Designing a nanobody against an IFT22 homolog

The target is a homolog of intraflagellar transport protein 22 (IFT22) from Aculeata, the group that includes ants, bees and stinging wasps. Its sequence, which may cover only one domain, is: MQALKLVVIGPLESGKTTVSNFLADASEIPYNYHPTYGVRILEAEAQGIIVNNKTISKDIEIWDCSGDYKFKTCWPAIRKDLHGVMLIYNAKKQNCLKEMQEFYDYFVTQTKLGPDMCVIFCYDPDRILSELPKSISSTFPKVSHVRCDIEESANKLQADFRLFLSSLMTKMQDYLDQEENTILTDNILFAK

The binder is a 126-residue nanobody that starts as: QVQLQESGGGLVMTGGSLRLSCAVSGRTSSTYFMAWFRQAPGKEREFVSGMFLIDDTTYSADSVKDRFTISRDKTKNTVYLQMNSLKPEDTAVYYCAARSFAFVEQTSEPDYYDYWGQGTQVTVSS

In silico complex, binder last:
Amino acid sequence: MQALKLVVIGPLESGKTTVSNFLADASEIPYNYHPTYGVRILEAEAQGIIVNNKTISKDIEIWDCSGDYKFKTCWPAIRKDLHGVMLIYNAKKQNCLKEMQEFYDYFVTQTKLGPDMCVIFCYDPDRILSELPKSISSTFPKVSHVRCDIEESANKLQADFRLFLSSLMTKMQDYLDQEENTILTDNILFAK
Amino acid sequence: QVQLQESGGGLVMTGGSLRLSCAVSGRTSSTYFMAWFRQAPGKEREFVSGMFLIDDTTYSADSVKDRFTISRDKTKNTVYLQMNSLKPEDTAVYYCAARSFAFVEQTSEPDYYDYWGQGTQVTVSS
Repeated sequence: MQALKLVVIGPLESGKTTVSNFLADASEIPYNYHPTYGVRILEAEAQGIIVNNKTISKDIEIWDCSGDYKFKTCWPAIRKDLHGVMLIYNAKKQNCLKEMQEFYDYFVTQTKLGPDMCVIFCYDPDRILSELPKSISSTFPKVSHVRCDIEESANKLQADFRLFLSSLMTKMQDYLDQEENTILTDNILFAK
Repeated sequence: QVQLQESGGGLVMTGGSLRLSCAVSGRTSSTYFMAWFRQAPGKEREFVSGMFLIDDTTYSADSVKDRFTISRDKTKNTVYLQMNSLKPEDTAVYYCAARSFAFVEQTSEPDYYDYWGQGTQVTVSS
């Protein structure tokens, strides 16, 4: 089975690199930086993924993508064959809704992914928010939206990530099972 | 599509017990989070208890966590809410709800749920 491709994207200075490093258990080097695309590709093995009551491990690729719009011409290559999207914003950043909507439209709406294959992380390491911004929650009501940080909630972030991966893997398995039953071979959930 | 139908509501005395059932039909998945909500007259729907079908992990609101237990029967596609030591303030319409994926912190917000049952009335008398 091919590694899971996860695209991490969001506004500049959202904390995506910090979160991506943590989830990939990357200290520094090695990672594959592609300056032409504005992306770092982090490879990891995720453990503790539950599919059909079985715990498995899965190779993953985290595509930590620049939020700088000068790399927008590279977005077609970045989204090719993606399986999931992590959309990250910083709790301190004002007025990020339009950027969030543009990223979501391109990487989710224009693909075969459903809203349940995208998660929104509010990176709030200083815990300045008493509640998640309603403007974001109301714009993305079917997308899971949660606060995260690395220092005081590291175990929670890992648990949320494993739950997201478990959901993605279960949906992939359900799709494959349906294809076997219907004897249809032209479309695979992950091909688009 | 998922369809949800609650049953088991009724009138019960303070201190009594009831078991609510939620029959689940249509396309199901182990990625769903199943929940019970309740709505008393003039109040908003509030989260009661829920479970992740991926691993059967359960969560309950503090007000009921020692008295109510959520469970399921995989073979019957049914989710249950066992309600013990009932109080008059538990009087409400109880709703079964489902959504495809949730983080733990989002399980209490009714706006995030895709599927809802019609509700079943529970009345606790003194």

Numbering runs sequentially along each chain, with no antibody scheme applied. The site centers on a target helix bearing D160, L163, F164, S167 and T170, and on a stretch running from loop residue K142 into the strand S144 to R147. All structures here are modeled, so every effect on binding is a prediction rather than a measurement. Each candidate is compared with the parent sequence, the best design up to that point.

What does S30Y do in CDR1, where the serine only grazes the target's N52 and T170? The candidate is less likely to bind, by the model, and cannot be placed reliably. A large ring may not fit at this edge of the site.

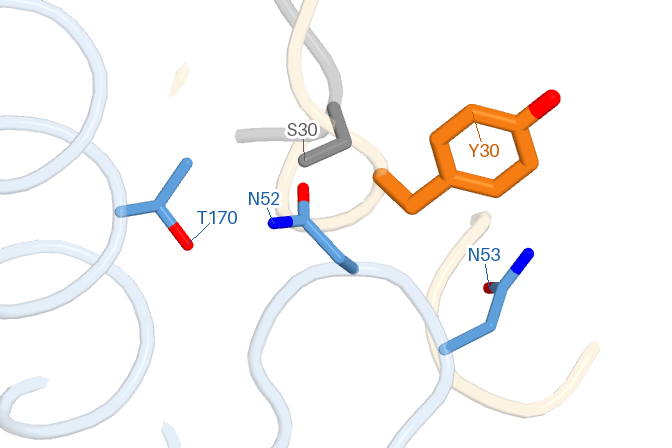
S30Y near target N52, N53 and T170, with the old side chain gray, the new one orange and target residues blue. These views use one predicted model apiece and draw its polar contacts as dashes; the text goes by what most predictions agree on, which may be fewer bonds.

How does T31V+A102V fare, given that T31 rests on the target's S167 and T170, and A102 in CDR3 brushes S144 and L163? The model finds it less likely to bind and gives no dependable pose. Valine keeps threonine's shape but lacks its hydroxyl, which may matter beside polar residues, though either edit could be responsible.

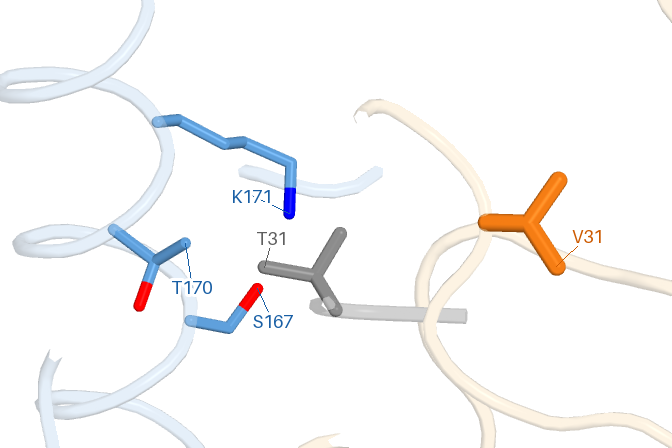
T31V, laid onto the earlier pose, with target S167, T170 and K171.

What about R27L+T31Y, which changes that same threonine and a CDR1 arginine hydrogen-bonded to the target's Q178? Binding is again less likely, by the model, with the placement uncertain. Leucine cannot make the arginine's bond, and tyrosine may crowd the helix.

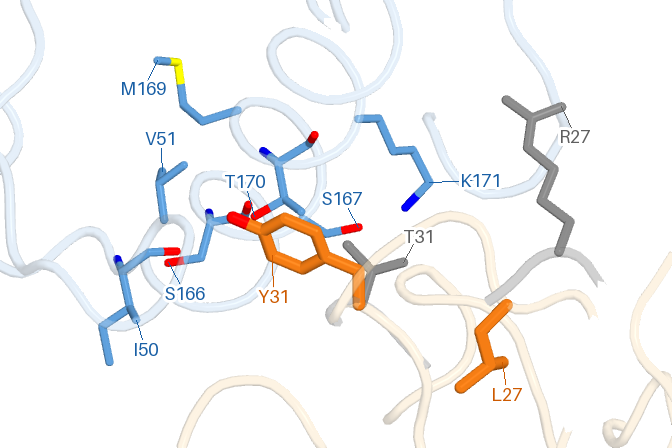
R27L+T31Y, laid onto the earlier pose, with target residues including S167, T170 and K171.

What happens with S29E+Q106N, when S29 hydrogen-bonds to the target's D174, and Q106 lies against S144 and H145, bonding to the latter's backbone? This candidate is predicted to be less likely to bind, and its position is unresolved. Glutamate could repel D174, while the shorter asparagine might not reach the strand.

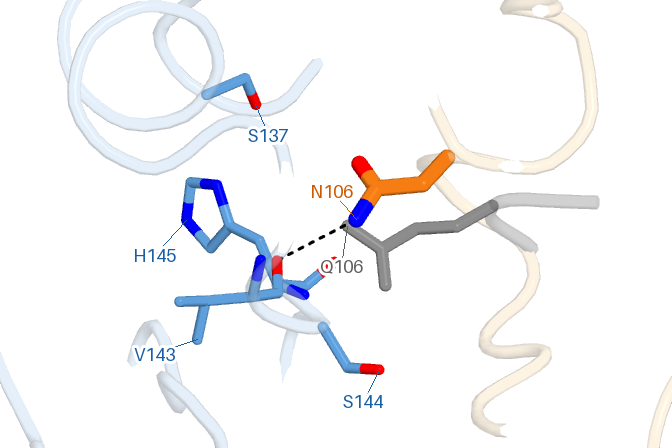
Q106N with target S137, V143, S144 and H145.

How does CDR3 respond to Y112F+Y113S, where Y112 leans on the target's P141 and Y113 skims K142? By the model, the nanobody is less likely to bind and has no clear docking position. These modest contacts do not explain why, although the tyrosines may help support the loop.

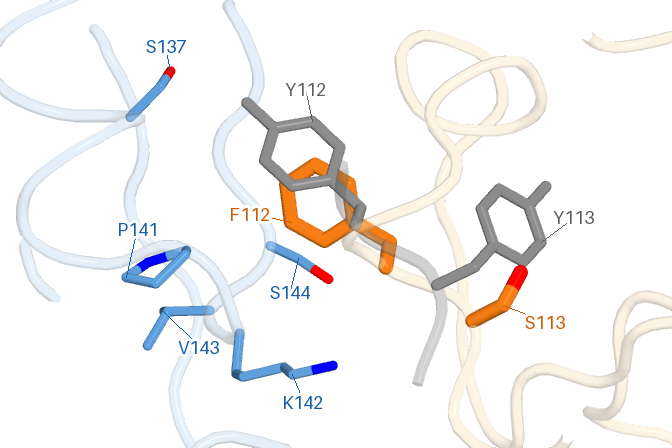
Y112F+Y113S with target residues including P141 and K142.

What comes of D55F+F101Y, with D55 in CDR2 just reaching the target's I50, and F101 nestled among V119, S144, L163, F164 and S167? The model rates it less likely to bind and offers no trustworthy complex. Burying a hydroxyl in that largely nonpolar patch could be costly, but D55F might equally be the cause.

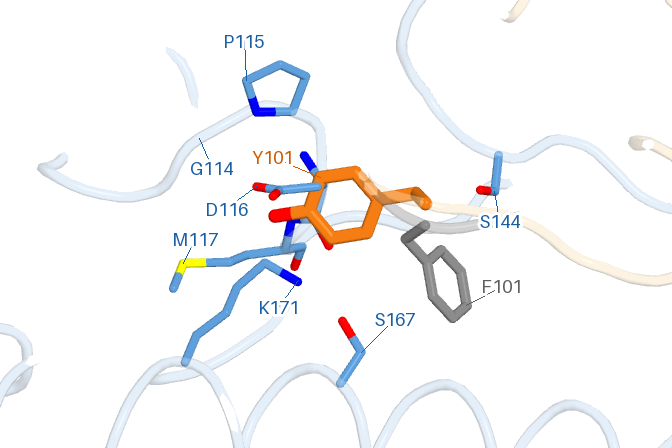
F101Y, laid onto the earlier pose, with target residues including D116, S144 and S167.

And F101V, which puts valine into that same patch? It is less likely to bind, by the model, with no reliable pose. Valine is hydrophobic but much smaller, so the ring's size and reach probably matter.

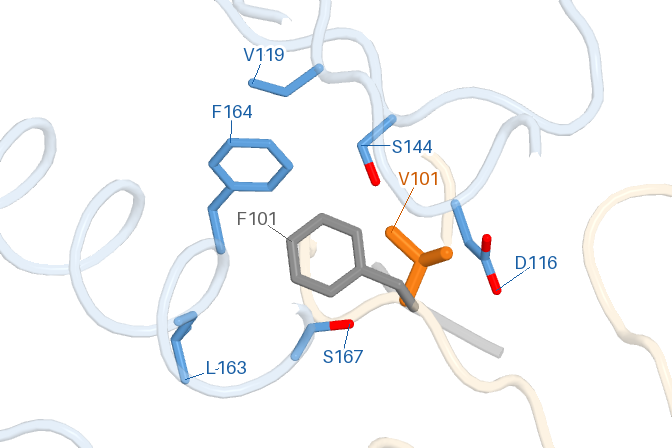
F101V with target residues including V119, L163 and F164.

What does F103L do to the CDR3 position that touches the target's V119, F121, S144, V146 and D160? The candidate is more likely to bind, by the model, and becomes the parent sequence. Leucine gives up F121, gains L163 and hydrogen-bonds to S144 through its backbone. The binder's R99 and E105 gain bonds to the backbone of target K142 and R147, respectively, while F101 loses touch with S144. A smaller hydrophobic side chain seems to let the loop settle against the strand.

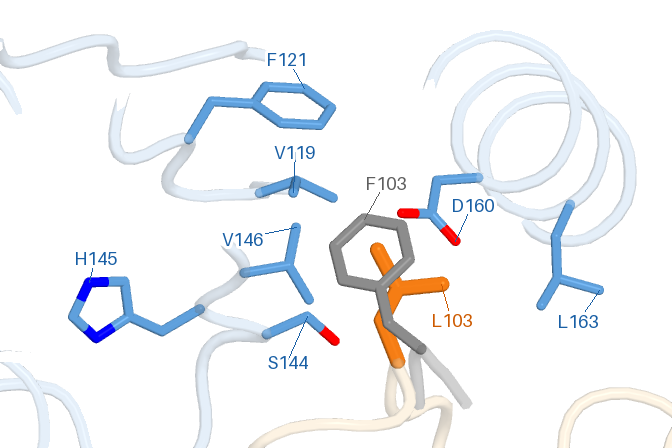
F103L with target residues including S144, V146 and L163.

How does T31V+S100E fare, now that T31 hydrogen-bonds to the target's K171 and S100 bonds to both D116 and K171? The model makes it far less likely to bind and cannot settle on a pose. Valine cannot keep a side-chain hydrogen bond, and glutamate brings a negative charge toward D116, so both are plausible causes.

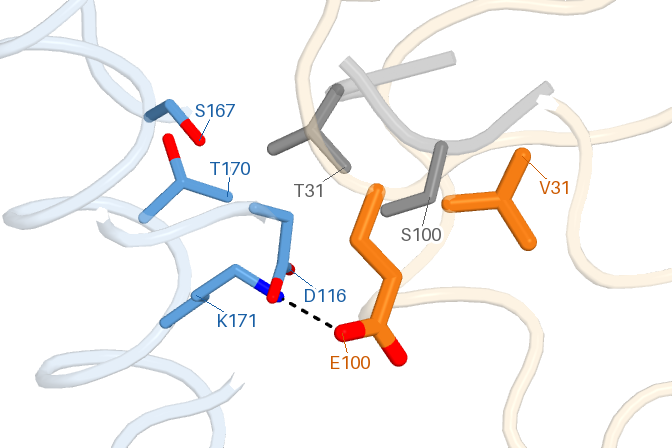
T31V+S100E with target D116, S167, T170 and K171.

What does D55F do alone, replacing an aspartate in light contact with the target's I50 and L163? Predicted binding becomes far less likely, and the placement is unreliable. Despite those nonpolar neighbors, the ring may lack room, or the aspartate may help shape CDR2.

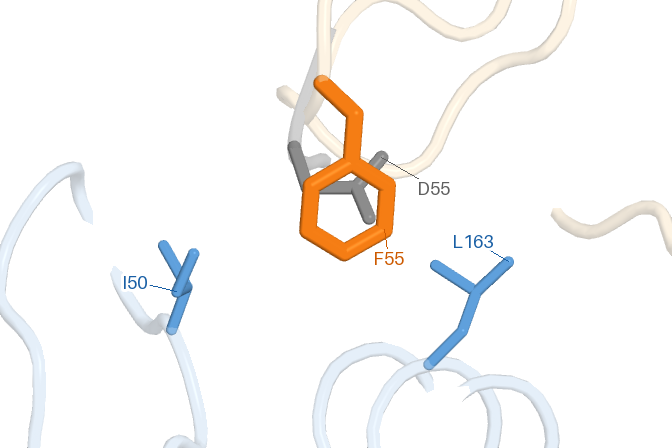
D55F with target I50 and L163.

What about F52L+L103P, where F52 in CDR2 rests on the target's L163, and L103 spans strand and helix with a backbone bond to S144? This pair is far less likely to bind, by the model, and yields no convincing complex. Proline has no amide hydrogen and restricts the backbone, a likely problem beside a strand, though losing the F52 ring may contribute.

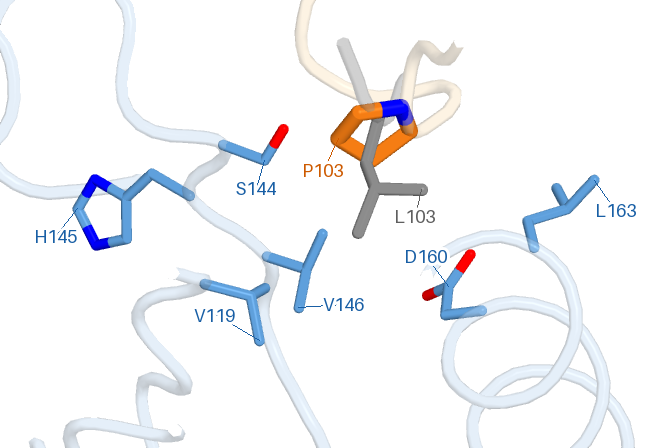
L103P with target residues including S144, V146 and L163.

How does T31D+V104T turn out, when T31 meets the target's S167, T170 and K171, and V104 in CDR3 has no lasting contact? The model finds it more likely to bind, and both edits enter the parent sequence. D31 hydrogen-bonds to S167 and forms a salt bridge with K171, while T104 brushes H145 and V146. The charge pairing looks favorable, but the two edits' contributions cannot be separated.

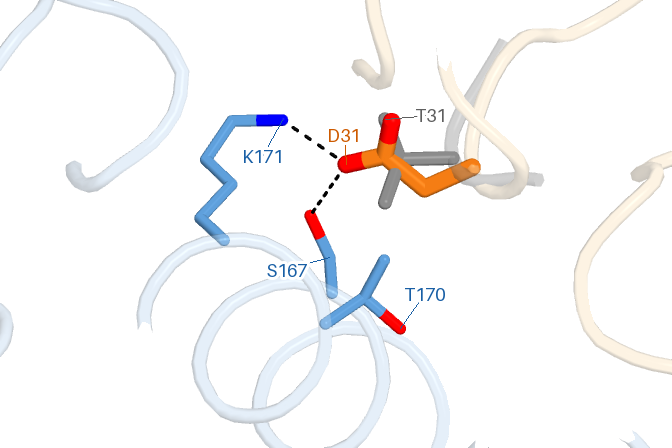
T31D with target S167, T170 and K171.

What follows from F52I+S100L, with F52 against the target's L163 and S100 now only grazing D116? The nanobody is far less likely to bind, by the model. Its pose shifts, I52 makes no steady contact and L100 lands on target T170. The binder's R27 and D114 gain salt bridges to D174 and K171, but D31 leaves S167 and S29 loses its bond to D174. The new charge pairs apparently cannot make up for the disturbed fit.

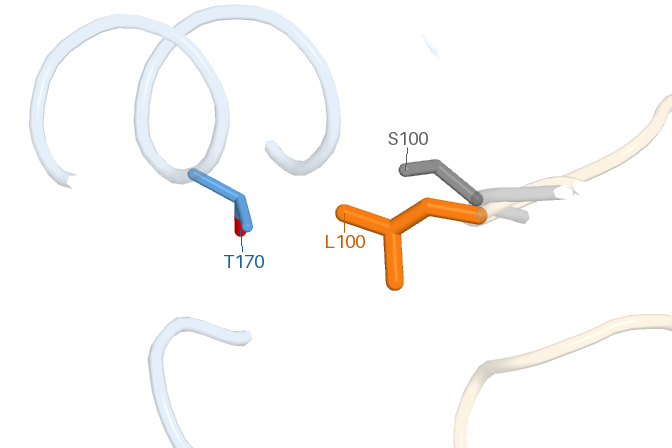
S100L with target T170, the old binder laid onto the new pose.

What does D31T+T107N do, exchanging the aspartate that bonds to the target's S167 and K171 along with a CDR3 threonine that stays clear of the target? By the model, it is more likely to bind, and it becomes the parent sequence. The restored T31 rests on T170 and K171, N107 stays out of contact, and S29 loses its bond to target D174. The contacts do not explain the gain, but the D31 salt bridge is evidently dispensable.

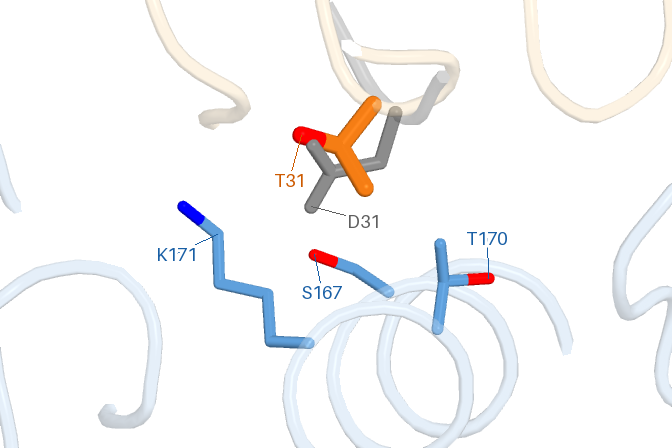
D31T with target S167, T170 and K171.

What about L103A, at a residue that touches the target's S144, D160 and L163 and makes backbone bonds to S144 and H145? The model judges it far less likely to bind. The pose moves, the backbone bonds disappear, and alanine only skims S144, V146 and D160. Leucine's bulk probably holds the loop where its backbone can pair with the strand.

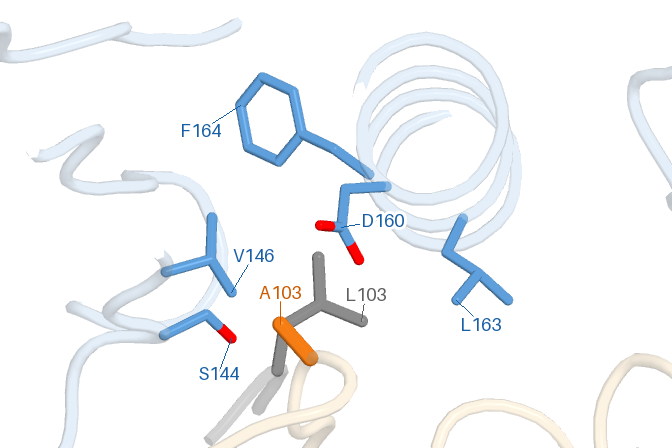
L103A with target residues including S144, V146 and L163.

How does S100L fare alone, now that the serine has no stable target contact? It is about as likely to bind, by the model, so the parent sequence stays. Leucine makes no lasting contact either, and other contacts merely rearrange. This points to F52I as the trouble in the earlier pair, although the parent sequence has since changed.

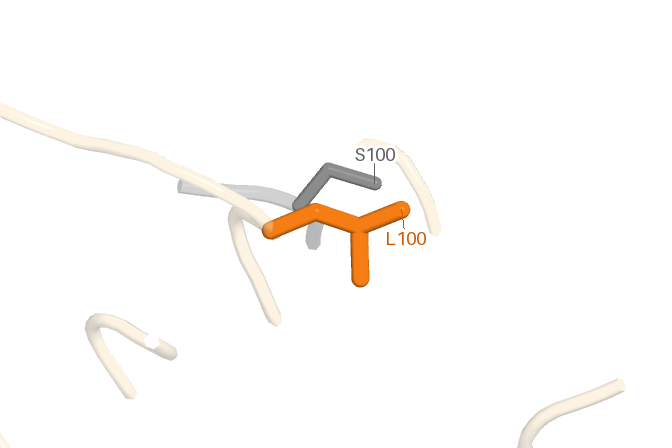
S100L, with no target residue close enough to be drawn.

What does A102F do, where the alanine lightly touches the target's K142, V143 and S144? The candidate is more likely to bind, by the model, and is carried forward. The ring lies against K142 and S144, probably covering surface that alanine left open, including the nonpolar stem of the lysine.

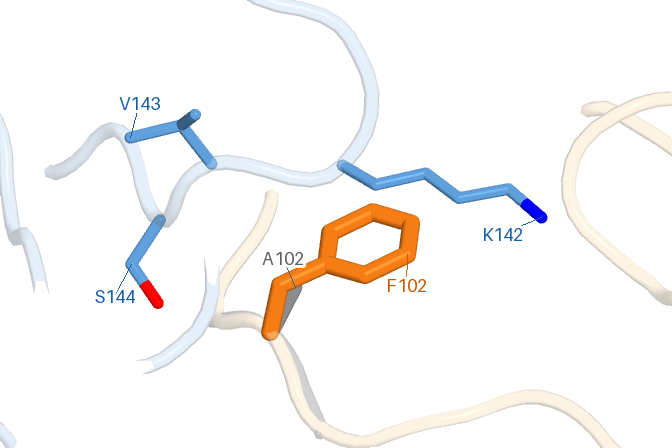
A102F with target K142, V143 and S144.

The best design overall carries A102F+F103L+V104T+T107N, all in CDR3. It has a confidently modeled interface and is predicted to be far more likely to bind than the starting nanobody. Its sequence is: QVQLQESGGGLVMTGGSLRLSCAVSGRTSSTYFMAWFRQAPGKEREFVSGMFLIDDTTYSADSVKDRFTISRDKTKNTVYLQMNSLKPEDTAVYYCAARSFFLTEQNSEPDYYDYWGQGTQVTVSS

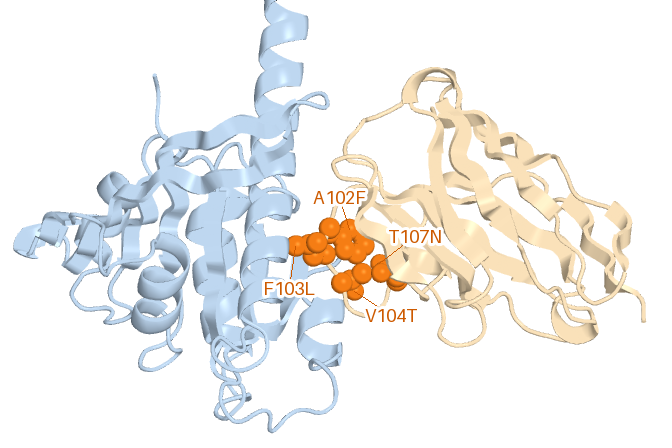
The final complex, with the target pale blue, the binder pale orange and side chains that differ from the start as orange spheres.

What does this target want from a binder? The predictions favor a hydrophobic run in CDR3: phenylalanine at 101 against the target's L163 and F164, an aromatic ring at 102 over K142 and S144, and leucine at 103, bridging strand and helix while its backbone bonds to S144 and H145. In CDR2, F52 and I54 cover target L163, with I54 also reaching I50. Around this core, the binder's E105 and D114 pair with target R147 and K142, and framework residue K74 hydrogen-bonds to N53. Position 31 appears to suit a small polar residue. T104 and N107 arrived with other edits, so their individual value is unknown.

The predictions argue against shrinking F101 or L103 and against bulky rings at 30 or 55. On the weaker evidence of paired edits, they also discourage proline at 103, replacing F52, and placing acidic side chains near the target's D116 or D174.